# Mutating a minibinder against the GINS protein SLD5

The target is the DNA replication complex GINS protein SLD5 from Chironomoidea: MSDDELQLFSEERVSNDGNDSEDMDEELITPQKLLQRIESAWMNEKHSPDILPFQGEMVDLMLGQLAHMEENLEAIDRNDFRKITHKMELERIRFIVASYLRCRLQKLEEFTQHILTEERKRPPDKKRLSDAEVKFAEDFFESVERHFQLLALRHIPPNQDDITKRIVRPNLMSNVFFRVVKSCGTVVNTNDEEVELLEDSQHMLPYQLISDLIIKGDIQLI

The starting design is a 66-residue minibinder: MSEAARRIRRLIAEASRAGPRDAFRLFDEAMDLIYEGRESGRLSFDEATELLAELLEALYEYLRNR

Here is the predicted structure of the unmutated complex.
């Protein structure tokens, strides 16, 4: 991030009261750290077979920072070369946030029943979905159920796409590639091999074996 | 604003009003069209930037209730 981009991040440190890293003061986060966390959340969500906890507070804060960056950008002289550089960074950040949200919406549509079933089992402090996401998933599920009811009333067999949308579960044993952020002990692979997770090391293991470590922030999907 | 940009803007508006069965498809299509338009030159850089901001706002409303 350039020095000019730091000027667009101007003003105050942002508050972060959500499911943040143990490495930060829970009350304050710098704009640079906020961007790093959004980028991490995006990469984790993109590469995860299952839905991860929604980083809603960080998205809210990032959208607020984007508004401030746009205001600062307006103040820069039209002929200043820095203006186009800042516009490109602003677009990059918008792309990251939009892509993060799109990944989540895709999973909600693709794995609707699985996501809702698992969410109902979770205690309130372990919820992964926002209220809006739950409502979307419930409405989607109901619309698909109504569709199957209409096909049955007309004696029309469901097609392959209809069946797939109702019963698809993610493959939680799919391998994911990750880097260890903080040394976090050992994991036993499916072949009973112990894999030591040392800081900055990289591994490929089934998602199910390390999913909790992703959520805790000890590892980063890549 | 170009005709391509106006089409994408209408698609974003349609996505915002869509029922749950259509929402992802419409948002995904809008995002893809913004990228295709930027890559092909059918959208100017400013048009693509404005549409992406509109898409982000609409998508945010779907996934974050305030």
């Amino acid at each position: 991030m350039s020095d000019d981009e730091l000027q667009l991040f101007s003003e105050e440190r942002v508050s972060n009261d959500g499911n943040d890293s143990e490495d930060m003061d829970e009350e304050l986060i710098t704009p640079q750290k906020l961007l790093q966390r959004i980028e991490s959340a995006w990469m984790n969500e993109k590469h995860s077979p299952d839905i991860l906890p929604f980083q809603g507070e960080m998205v809210d804060l990032m959208l607020g920072q984007l508004a401030h960056m746009e205001e600062n950008l307006e103040a820069i002289d039209r002929n200043d070369f820095r203006k186009i550089t800042h516009k490109m960074e602003l677009e990059r950040i918008r792309f990251i946030v939009a892509s993060y949200l799109r990944c989540r919406l895709q999973k909600l549509e693709e794995f609707t029943q699985h996501i809702l079933t698992e969410e109902r089992k979770r205690p309130p402090d372990k919820k992964r979905l926002s209220d809006a996401e739950v409502k979307f998933a419930e409405d989607f599920f109901e619309s698909v159920e109504r569709h199957f009811q209409l096909l049955a009333l007309r004696h029309i067999p469901p097609n392959q796409d209809d069946i797939t949308k109702r019963i698809v579960r993610p493959n939680l044993m799919s391998n994911v590639f990750f880097r260890v952020v903080k040394s976090c002990g050992t994991v036993v692979n499916t072949n009973d091999e112990e894999v030591e997770l040392l800081e900055d090391s990289q591994h490929m293991l089934p998602y199910q074996l390390i999913s909790d470590l992703i959520i805790k922030g000890d590892i980063q999907l890549i | 604003m170009s005709e391509a940009a106006r089409r994408i803007r209408r698609l974003i508006a349609e996505a915002s009003r869509a029922g749950p069965r259509d929402a992802f498809r419409l948002f995904d299509e809008a995002m893809d069209l913004i990228y295709e338009g930027r890559e092909s030159g059918r959208l100017s850089f400013d048009e693509a930037t404005e549409l992406l901001a509109e898409l982000l706002e609409a998508l945010y409303e779907y996934l974050r209730n305030r």

The site is largely helical. At its center, target Phe95, Ala98, Leu101 and Leu105 offer a nonpolar surface bordered by Arg94 and Arg102. Target Lys87, Met88 and Glu91 lie toward one end, and Phe136, Asp139 and Phe140 toward the other. The binder covers this surface with its second and third helices.

All structures and binding outcomes here are computed predictions, not laboratory measurements. Each mutant is made from the running best and compared with it. Mutated positions always belong to the binder.

## The helical face from Glu91 to Leu105

The first mutant combines phenylalanine 27 to glutamine, arginine 38 to asparagine and leucine 59 to isoleucine. These mutations are predicted to compromise affinity severely. In the starting design, Phe27 grazes target Leu105, Arg38 forms a salt bridge with target Glu91, and Leu59 rests on target Ala98 and Leu101. The mutant has no reliable binding pose, and the damage cannot be assigned to any one change.

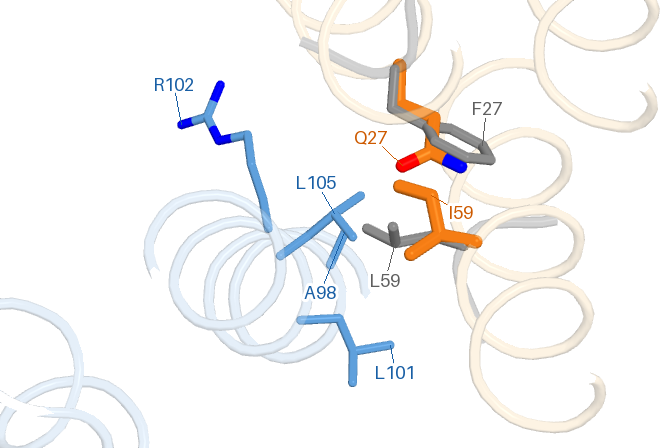
Leucine 59 to isoleucine and phenylalanine 27 to glutamine, overlaid on the earlier pose, with old side chains gray, new ones orange, and target Ala98, Leu101, Arg102 and Leu105 blue. Only one of the repeated predictions is pictured each time, with dashes for its possible hydrogen bonds; the description keeps to bonds found in a majority of the models.

Alanine 53 to asparagine appears, in the prediction, to impair binding greatly. Ala53, on helix 3, sits against target Arg94, and with asparagine the binder cannot be placed with confidence. There may be little room here for more than a methyl group, and asparagine is also less favorable in a helix.

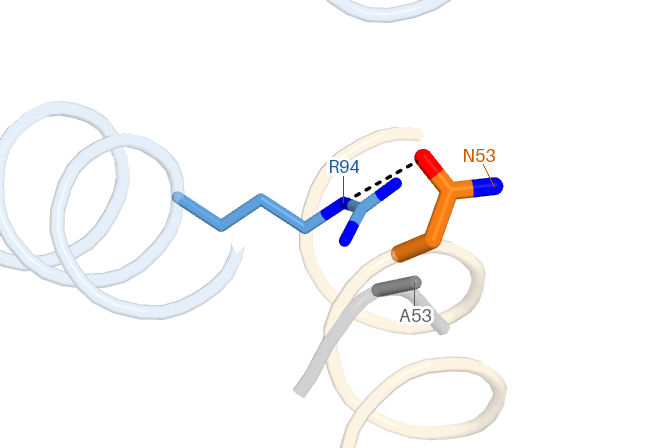
Alanine 53 to asparagine, beside target Arg94.

## The aromatic patch and the Glu91 side

Proline 20 to valine is likely a wash for predicted affinity. At this helix 2 position, valine touches the same target residues as proline: Phe136, Asp139 and Phe140. Both side chains are compact and nonpolar, which plausibly suits the aromatic rings. Elsewhere, binder Leu59 and Leu63 lose contact with target Ala98 and Leu101, respectively. The starting design remains the running best.

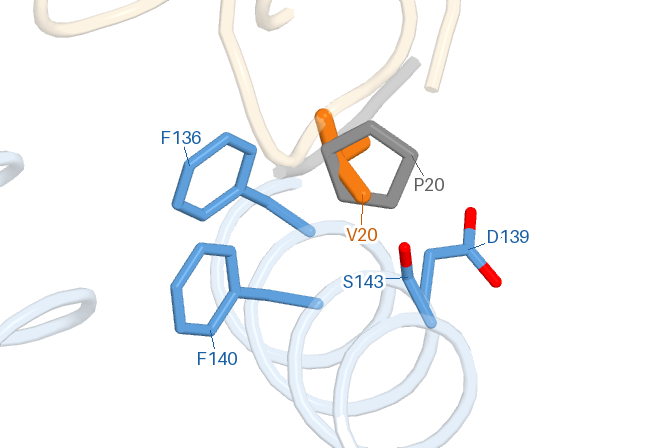
Proline 20 to valine, with target Phe136, Asp139, Phe140 and Ser143.

Together, arginine 38 to tyrosine, tyrosine 60 to phenylalanine and arginine 66 to alanine are predicted to compromise affinity heavily. No dependable pose emerges. The mutations remove the charge that pairs with target Glu91 and the hydroxyl of Tyr60, a residue that hydrogen-bonds to target Asp60. Arg66 has no steady partner at this stage. Either polar loss could matter, but this mutant does not separate them.

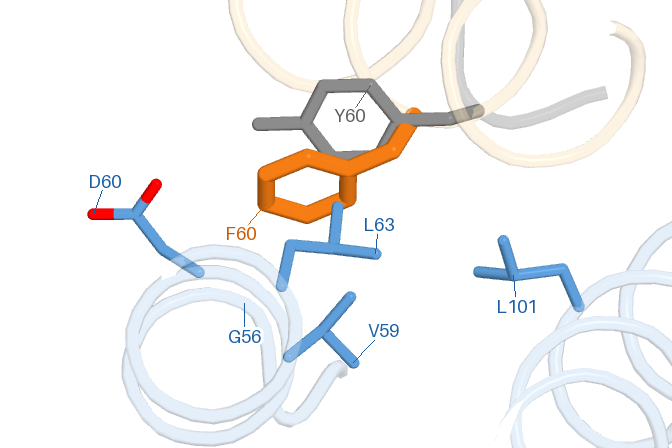
Tyrosine 60 to phenylalanine, with target Val59, Asp60, Leu63 and Leu101.

Arginine 38 to alanine, on its own, appears to impair modelled binding, and the pose becomes uncertain. Alanine can neither lie along target Glu91 nor pair with its charge, which suggests that the arginine helps hold this end of the interface.

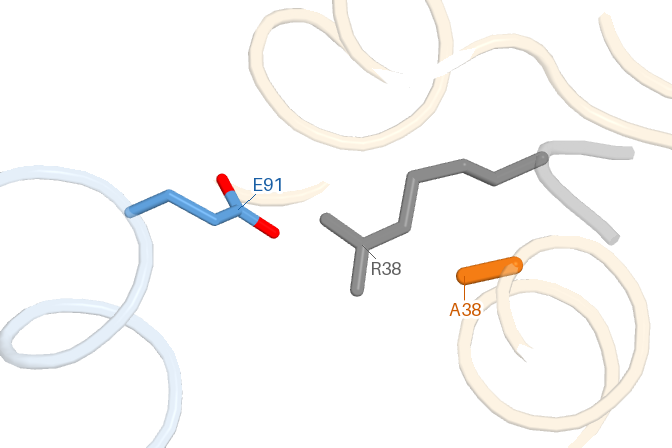
Arginine 38 to alanine, near target Glu91.

Leucine 52 to tyrosine is likely a major setback for predicted binding. Leu52 nestles against target Arg94 and Phe95, whereas the mutant finds no convincing placement. A rigid ring with a polar tip may be too much for the space that leucine fills.

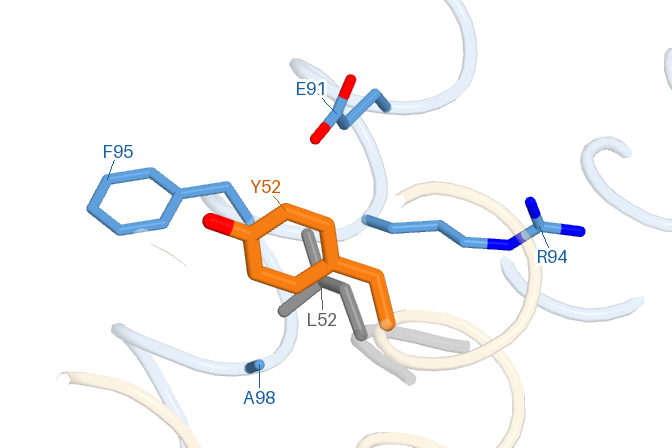
Leucine 52 to tyrosine, among target Glu91, Arg94, Phe95 and Ala98.

## Around Phe136 and Asp139

The next mutant carries proline 20 to valine, leucine 63 to isoleucine and arginine 64 to glutamine. The combination boosts predicted affinity greatly and becomes the running best. Val20 keeps proline's partners. Ile63 stays on target Leu101 and Leu105 but gives up leucine's contact with target Glu133 and its backbone hydrogen bond to target Ser130. Position 64 remains peripheral, brushing target Ser130 and Ala132 instead of Phe54 and Ala132.

The new interactions come from the unmutated Arg66, which now lies against target Lys135 and forms a salt bridge with target Asp139, while Leu59 loses target Ala98. Since valine alone makes little difference, the gain probably involves the changes at 63 or 64, perhaps through a repositioned C terminus. All three mutations are carried forward.

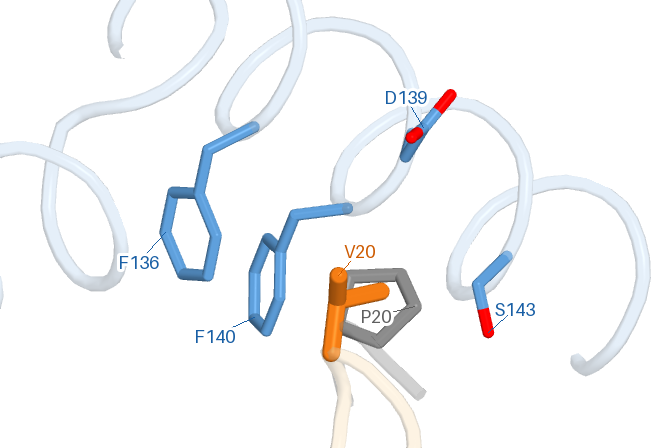
Proline 20 to valine, facing target Phe136, Asp139, Phe140 and Ser143.

Arginine 66 to glutamine appears to weaken computed binding. Glutamine still rests on target Lys135 and Phe136 but cannot form the salt bridge with target Asp139, a plausible source of the decline. Helix 2 contacts also shift: binder Phe24 trades target Arg102 and Gln106 for Phe136, and binder Arg21 gains a hydrogen bond to target His147.

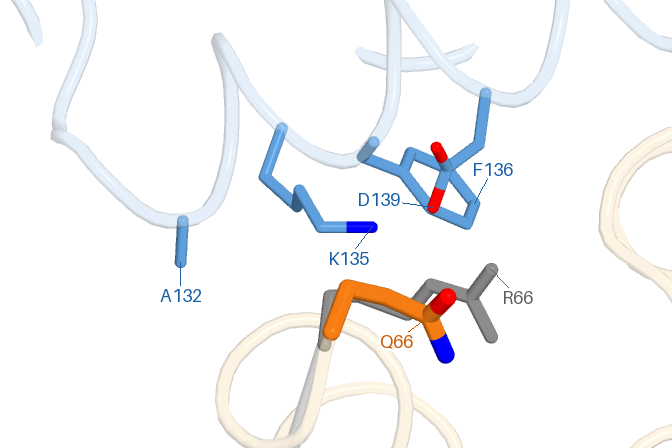
Arginine 66 to glutamine, with target Ala132, Lys135, Phe136 and Asp139.

## Across the faces of helices 2 and 3

Valine 20 to serine, with alanine 53 to tyrosine and leucine 59 to threonine, is likely a large setback in predicted affinity. The mutant has no trustworthy pose. Small hydroxyl-bearing residues replace nonpolar ones against the target's aromatic patch and Leu101, while a bulky ring replaces the methyl beside target Arg94. Any of these could be responsible.

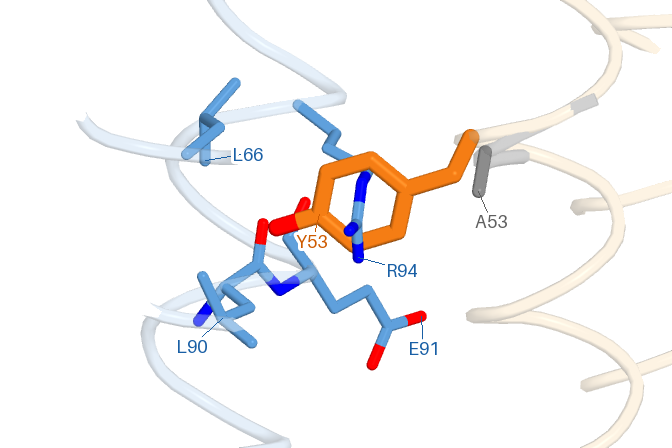
Alanine 53 to tyrosine, overlaid on the earlier pose, with target Leu66, Leu90, Glu91 and Arg94.

The mutations valine 20 to isoleucine, methionine 31 to glutamine and alanine 53 to leucine are expected to compromise affinity sharply. The binder's placement is again unresolved. Met31 normally lies across target Phe95, Ala98, Ser99 and Arg102, where a polar amide may be a poor substitute. Positions 20 and 53 grow at the same time, so crowding is also possible.

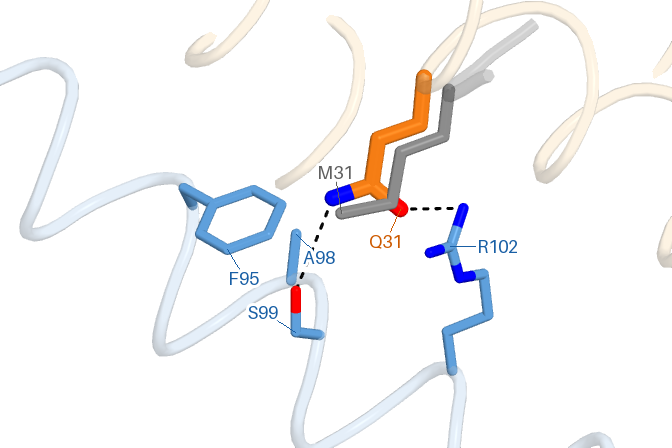
Methionine 31 to glutamine, with target Phe95, Ala98, Ser99 and Arg102.

A mutant with arginine 38 to histidine, aspartate 46 to glutamine and isoleucine 63 to leucine appears to bind far less well in the model, with no settled pose. The running best pairs Arg38 with target Glu91 and Asp46 with target Lys87. Mostly neutral histidine and uncharged glutamine would forfeit these neighboring salt bridges, although the reversion at 63, against target Leu101 and Leu105, may contribute too.

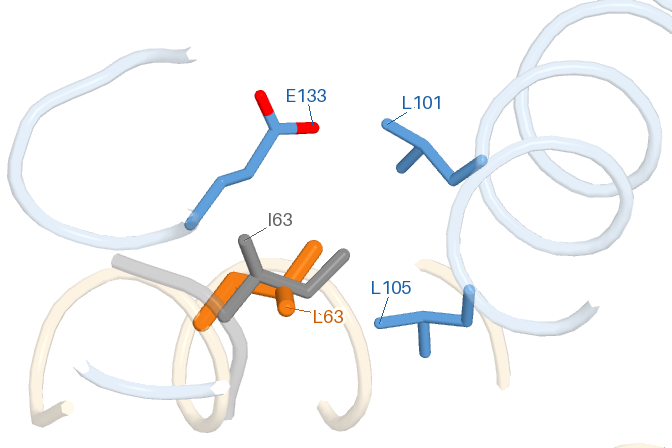
Isoleucine 63 to leucine, overlaid on the earlier pose, with target Leu101, Leu105 and Glu133.

Valine 20 to asparagine is likely a serious setback for computed affinity. Asparagine touches target Asp139 but leaves Phe136 and Phe140, suggesting that these rings prefer a nonpolar partner. Binder Arg21 and Phe24 pick up the rings, and binder Asp28 gains a hydrogen bond to target Gln106. However, Phe24 loses target Arg102, and Arg66 loses both target Lys135 and its salt bridge to Asp139.

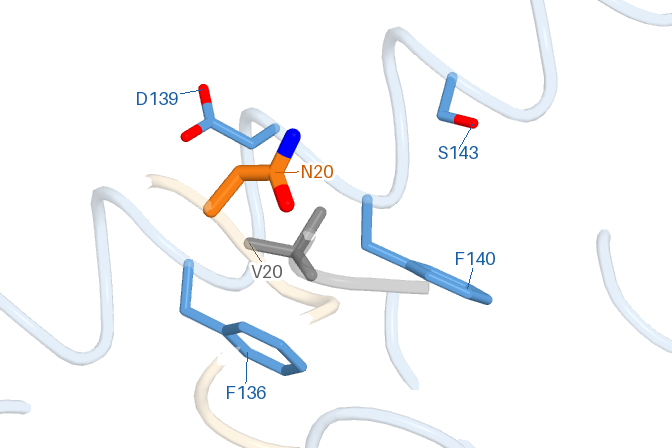
Valine 20 to asparagine, with target Phe136, Asp139, Phe140 and Ser143.

The arginine 38 to methionine mutation is predicted to compromise affinity severely. Methionine is long and flexible like arginine, yet it makes no lasting contact with the target. Taken with the alanine mutant, this suggests that target Glu91 calls for a positive charge, and that length alone is insufficient.

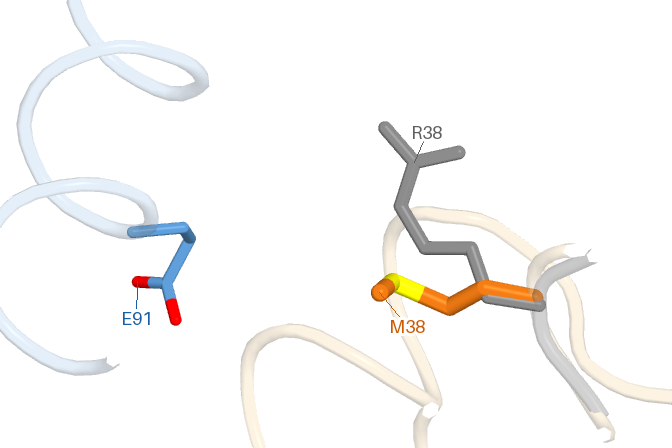
Arginine 38 to methionine, near target Glu91.

Valine 20 to leucine appears to impair predicted binding greatly, leaving the pose in doubt. Leucine is nonpolar, so hydrophobicity cannot be the whole requirement at target Phe136 and Phe140. Its longer reach may overfill a spot that accommodates proline and valine.

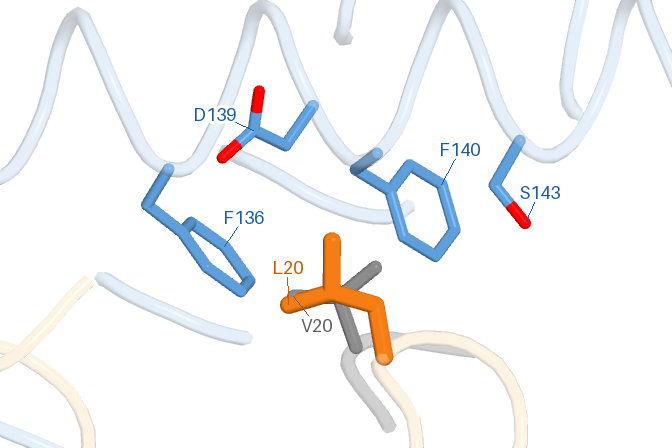
Valine 20 to leucine, with target Phe136, Asp139, Phe140 and Ser143.

## The two ends of helix 3

Phenylalanine 45 to isoleucine is likely an improvement in predicted affinity, and it is carried into the running best. Isoleucine keeps the contacts with target Lys87 and Met88 and drops the one with Glu91. Farther along the helix, binder Leu59 gains target Ala98 and Arg102, and Gln64 settles against target Phe54, though Arg66 no longer rests on target Lys135. A smaller nonpolar side chain may let the whole helix seat more comfortably.

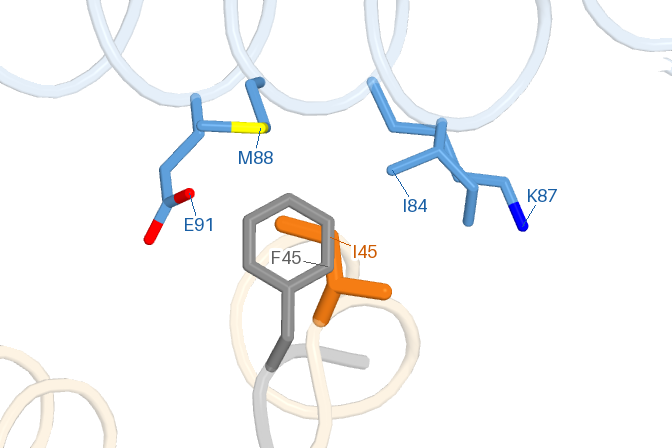
Phenylalanine 45 to isoleucine, with target Ile84, Lys87, Met88 and Glu91.

Combining aspartate 46 to glutamate, isoleucine 63 to leucine and glutamine 64 to glutamate is predicted to compromise affinity heavily. Glu46 preserves the salt bridge with target Lys87, while Leu63 trades target Leu101 for Phe136. In the running best, Gln64 touches target Phe54, Leu101 and Glu133 and hydrogen-bonds to Ser130 and Glu133. Glu64 merely skims target Ala132. Binder Leu59 also moves from target Ala98 and Arg102 to Leu105, and Tyr60 loses target Leu101. Repulsion between Glu64 and target Glu133 is a reasonable suspect, but that mutation is not tested alone.

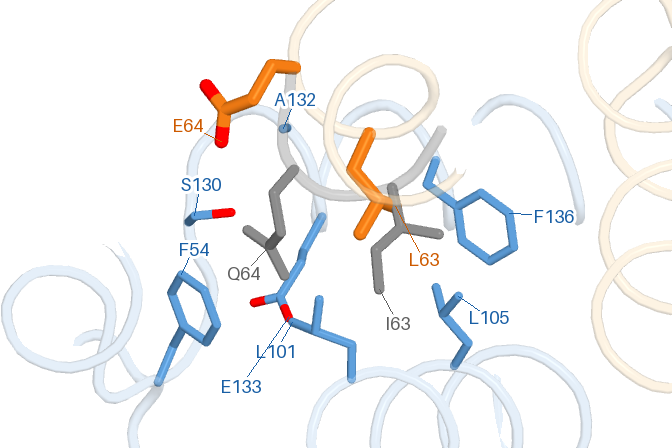
Glutamine 64 to glutamate and isoleucine 63 to leucine, with target Phe54, Leu101, Leu105, Ser130, Glu133 and Phe136.

Isoleucine 45 to arginine appears to reduce modelled binding drastically. Arginine keeps target Met88 and reaches Ile84 but loses Lys87, whose like charge may repel it. At the other end of the helix, Gln64 loses its contact and hydrogen bond with target Glu133. As with isoleucine, the effect of position 45 seems to travel along the helix.

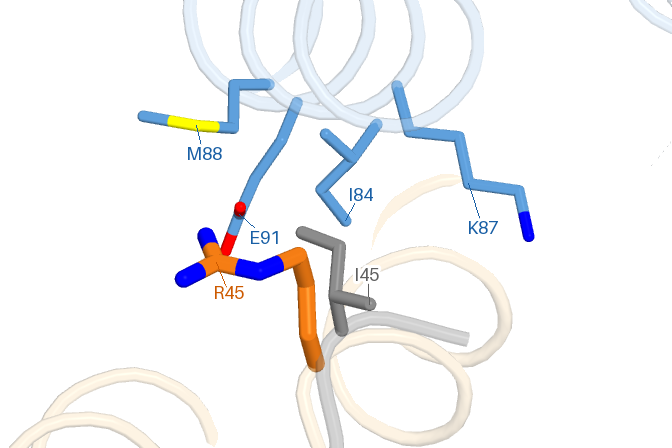
Isoleucine 45 to arginine, with target Ile84, Lys87, Met88 and Glu91.

Isoleucine 63 to methionine, with glutamine 64 to phenylalanine and arginine 66 to tyrosine, is likely a wash for predicted binding. Met63 retains target Leu101 and Leu105. Phe64 gives up glutamine's hydrogen bonds and lies against target Phe54, Gly56 and Val59. Tyr66 rests on target Lys135 and Phe136, replaces the Asp139 salt bridge with a hydrogen bond, and removes a positive charge near Lys135. Binder Ile45 loses target Lys87, and Tyr60 loses target Leu101. Gains and losses may cancel, and the running best stands.

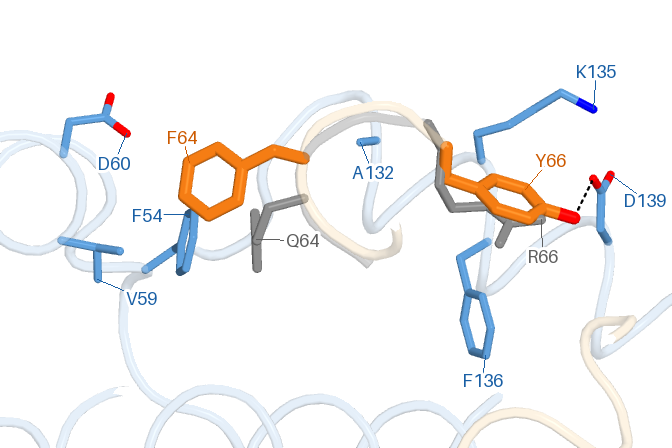
Glutamine 64 to phenylalanine and arginine 66 to tyrosine, with target Phe54, Val59, Lys135, Phe136 and Asp139.

## The complete interface

The best design overall carries proline 20 to valine, phenylalanine 45 to isoleucine, leucine 63 to isoleucine and arginine 64 to glutamine. It is predicted to bind far better than the starting design, with a confidently modelled interface.

Its sequence is: MSEAARRIRRLIAEASRAGVRDAFRLFDEAMDLIYEGRESGRLSIDEATELLAELLEALYEYIQNR

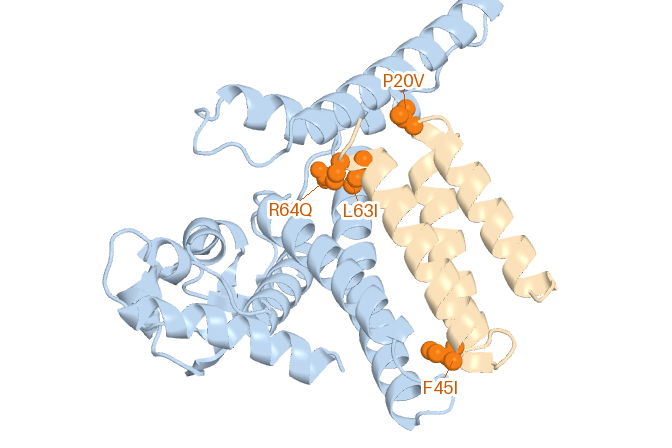
The final complex, with the target pale blue, the binder pale orange, and side chains that differ from the start as orange spheres.

## What SLD5 wants from a binder

The predictions favor a nonpolar center, with binder Phe24, Met31, Leu52, Leu56, Leu59, Tyr60 and Ile63 covering the target helix from Arg94 to Leu105. Most of these are supported by their contacts rather than by single mutations. Fit seems important: position 52 prefers leucine to tyrosine, and position 53 prefers alanine to asparagine. Position 20 favors compact valine or proline against target Phe136 and Phe140, while position 45 favors isoleucine against target Lys87 and Met88.

Around this center, the predictions favor complementary polar groups. The clearest case is binder Arg38 with target Glu91. Arg66 pairs with target Asp139 and outperforms glutamine, although tyrosine is tolerated in one combination. Binder Asp28 and Asp32 pair with target Arg102, Asp46 pairs with target Lys87, and Gln64 hydrogen-bonds to target Ser130 and Glu133.

The predictions argue against removing the charge at 38, adding bulk at 52 or 53, placing asparagine or leucine at 20, and putting arginine at 45. Less certainly, they also disfavor a negative charge at 64.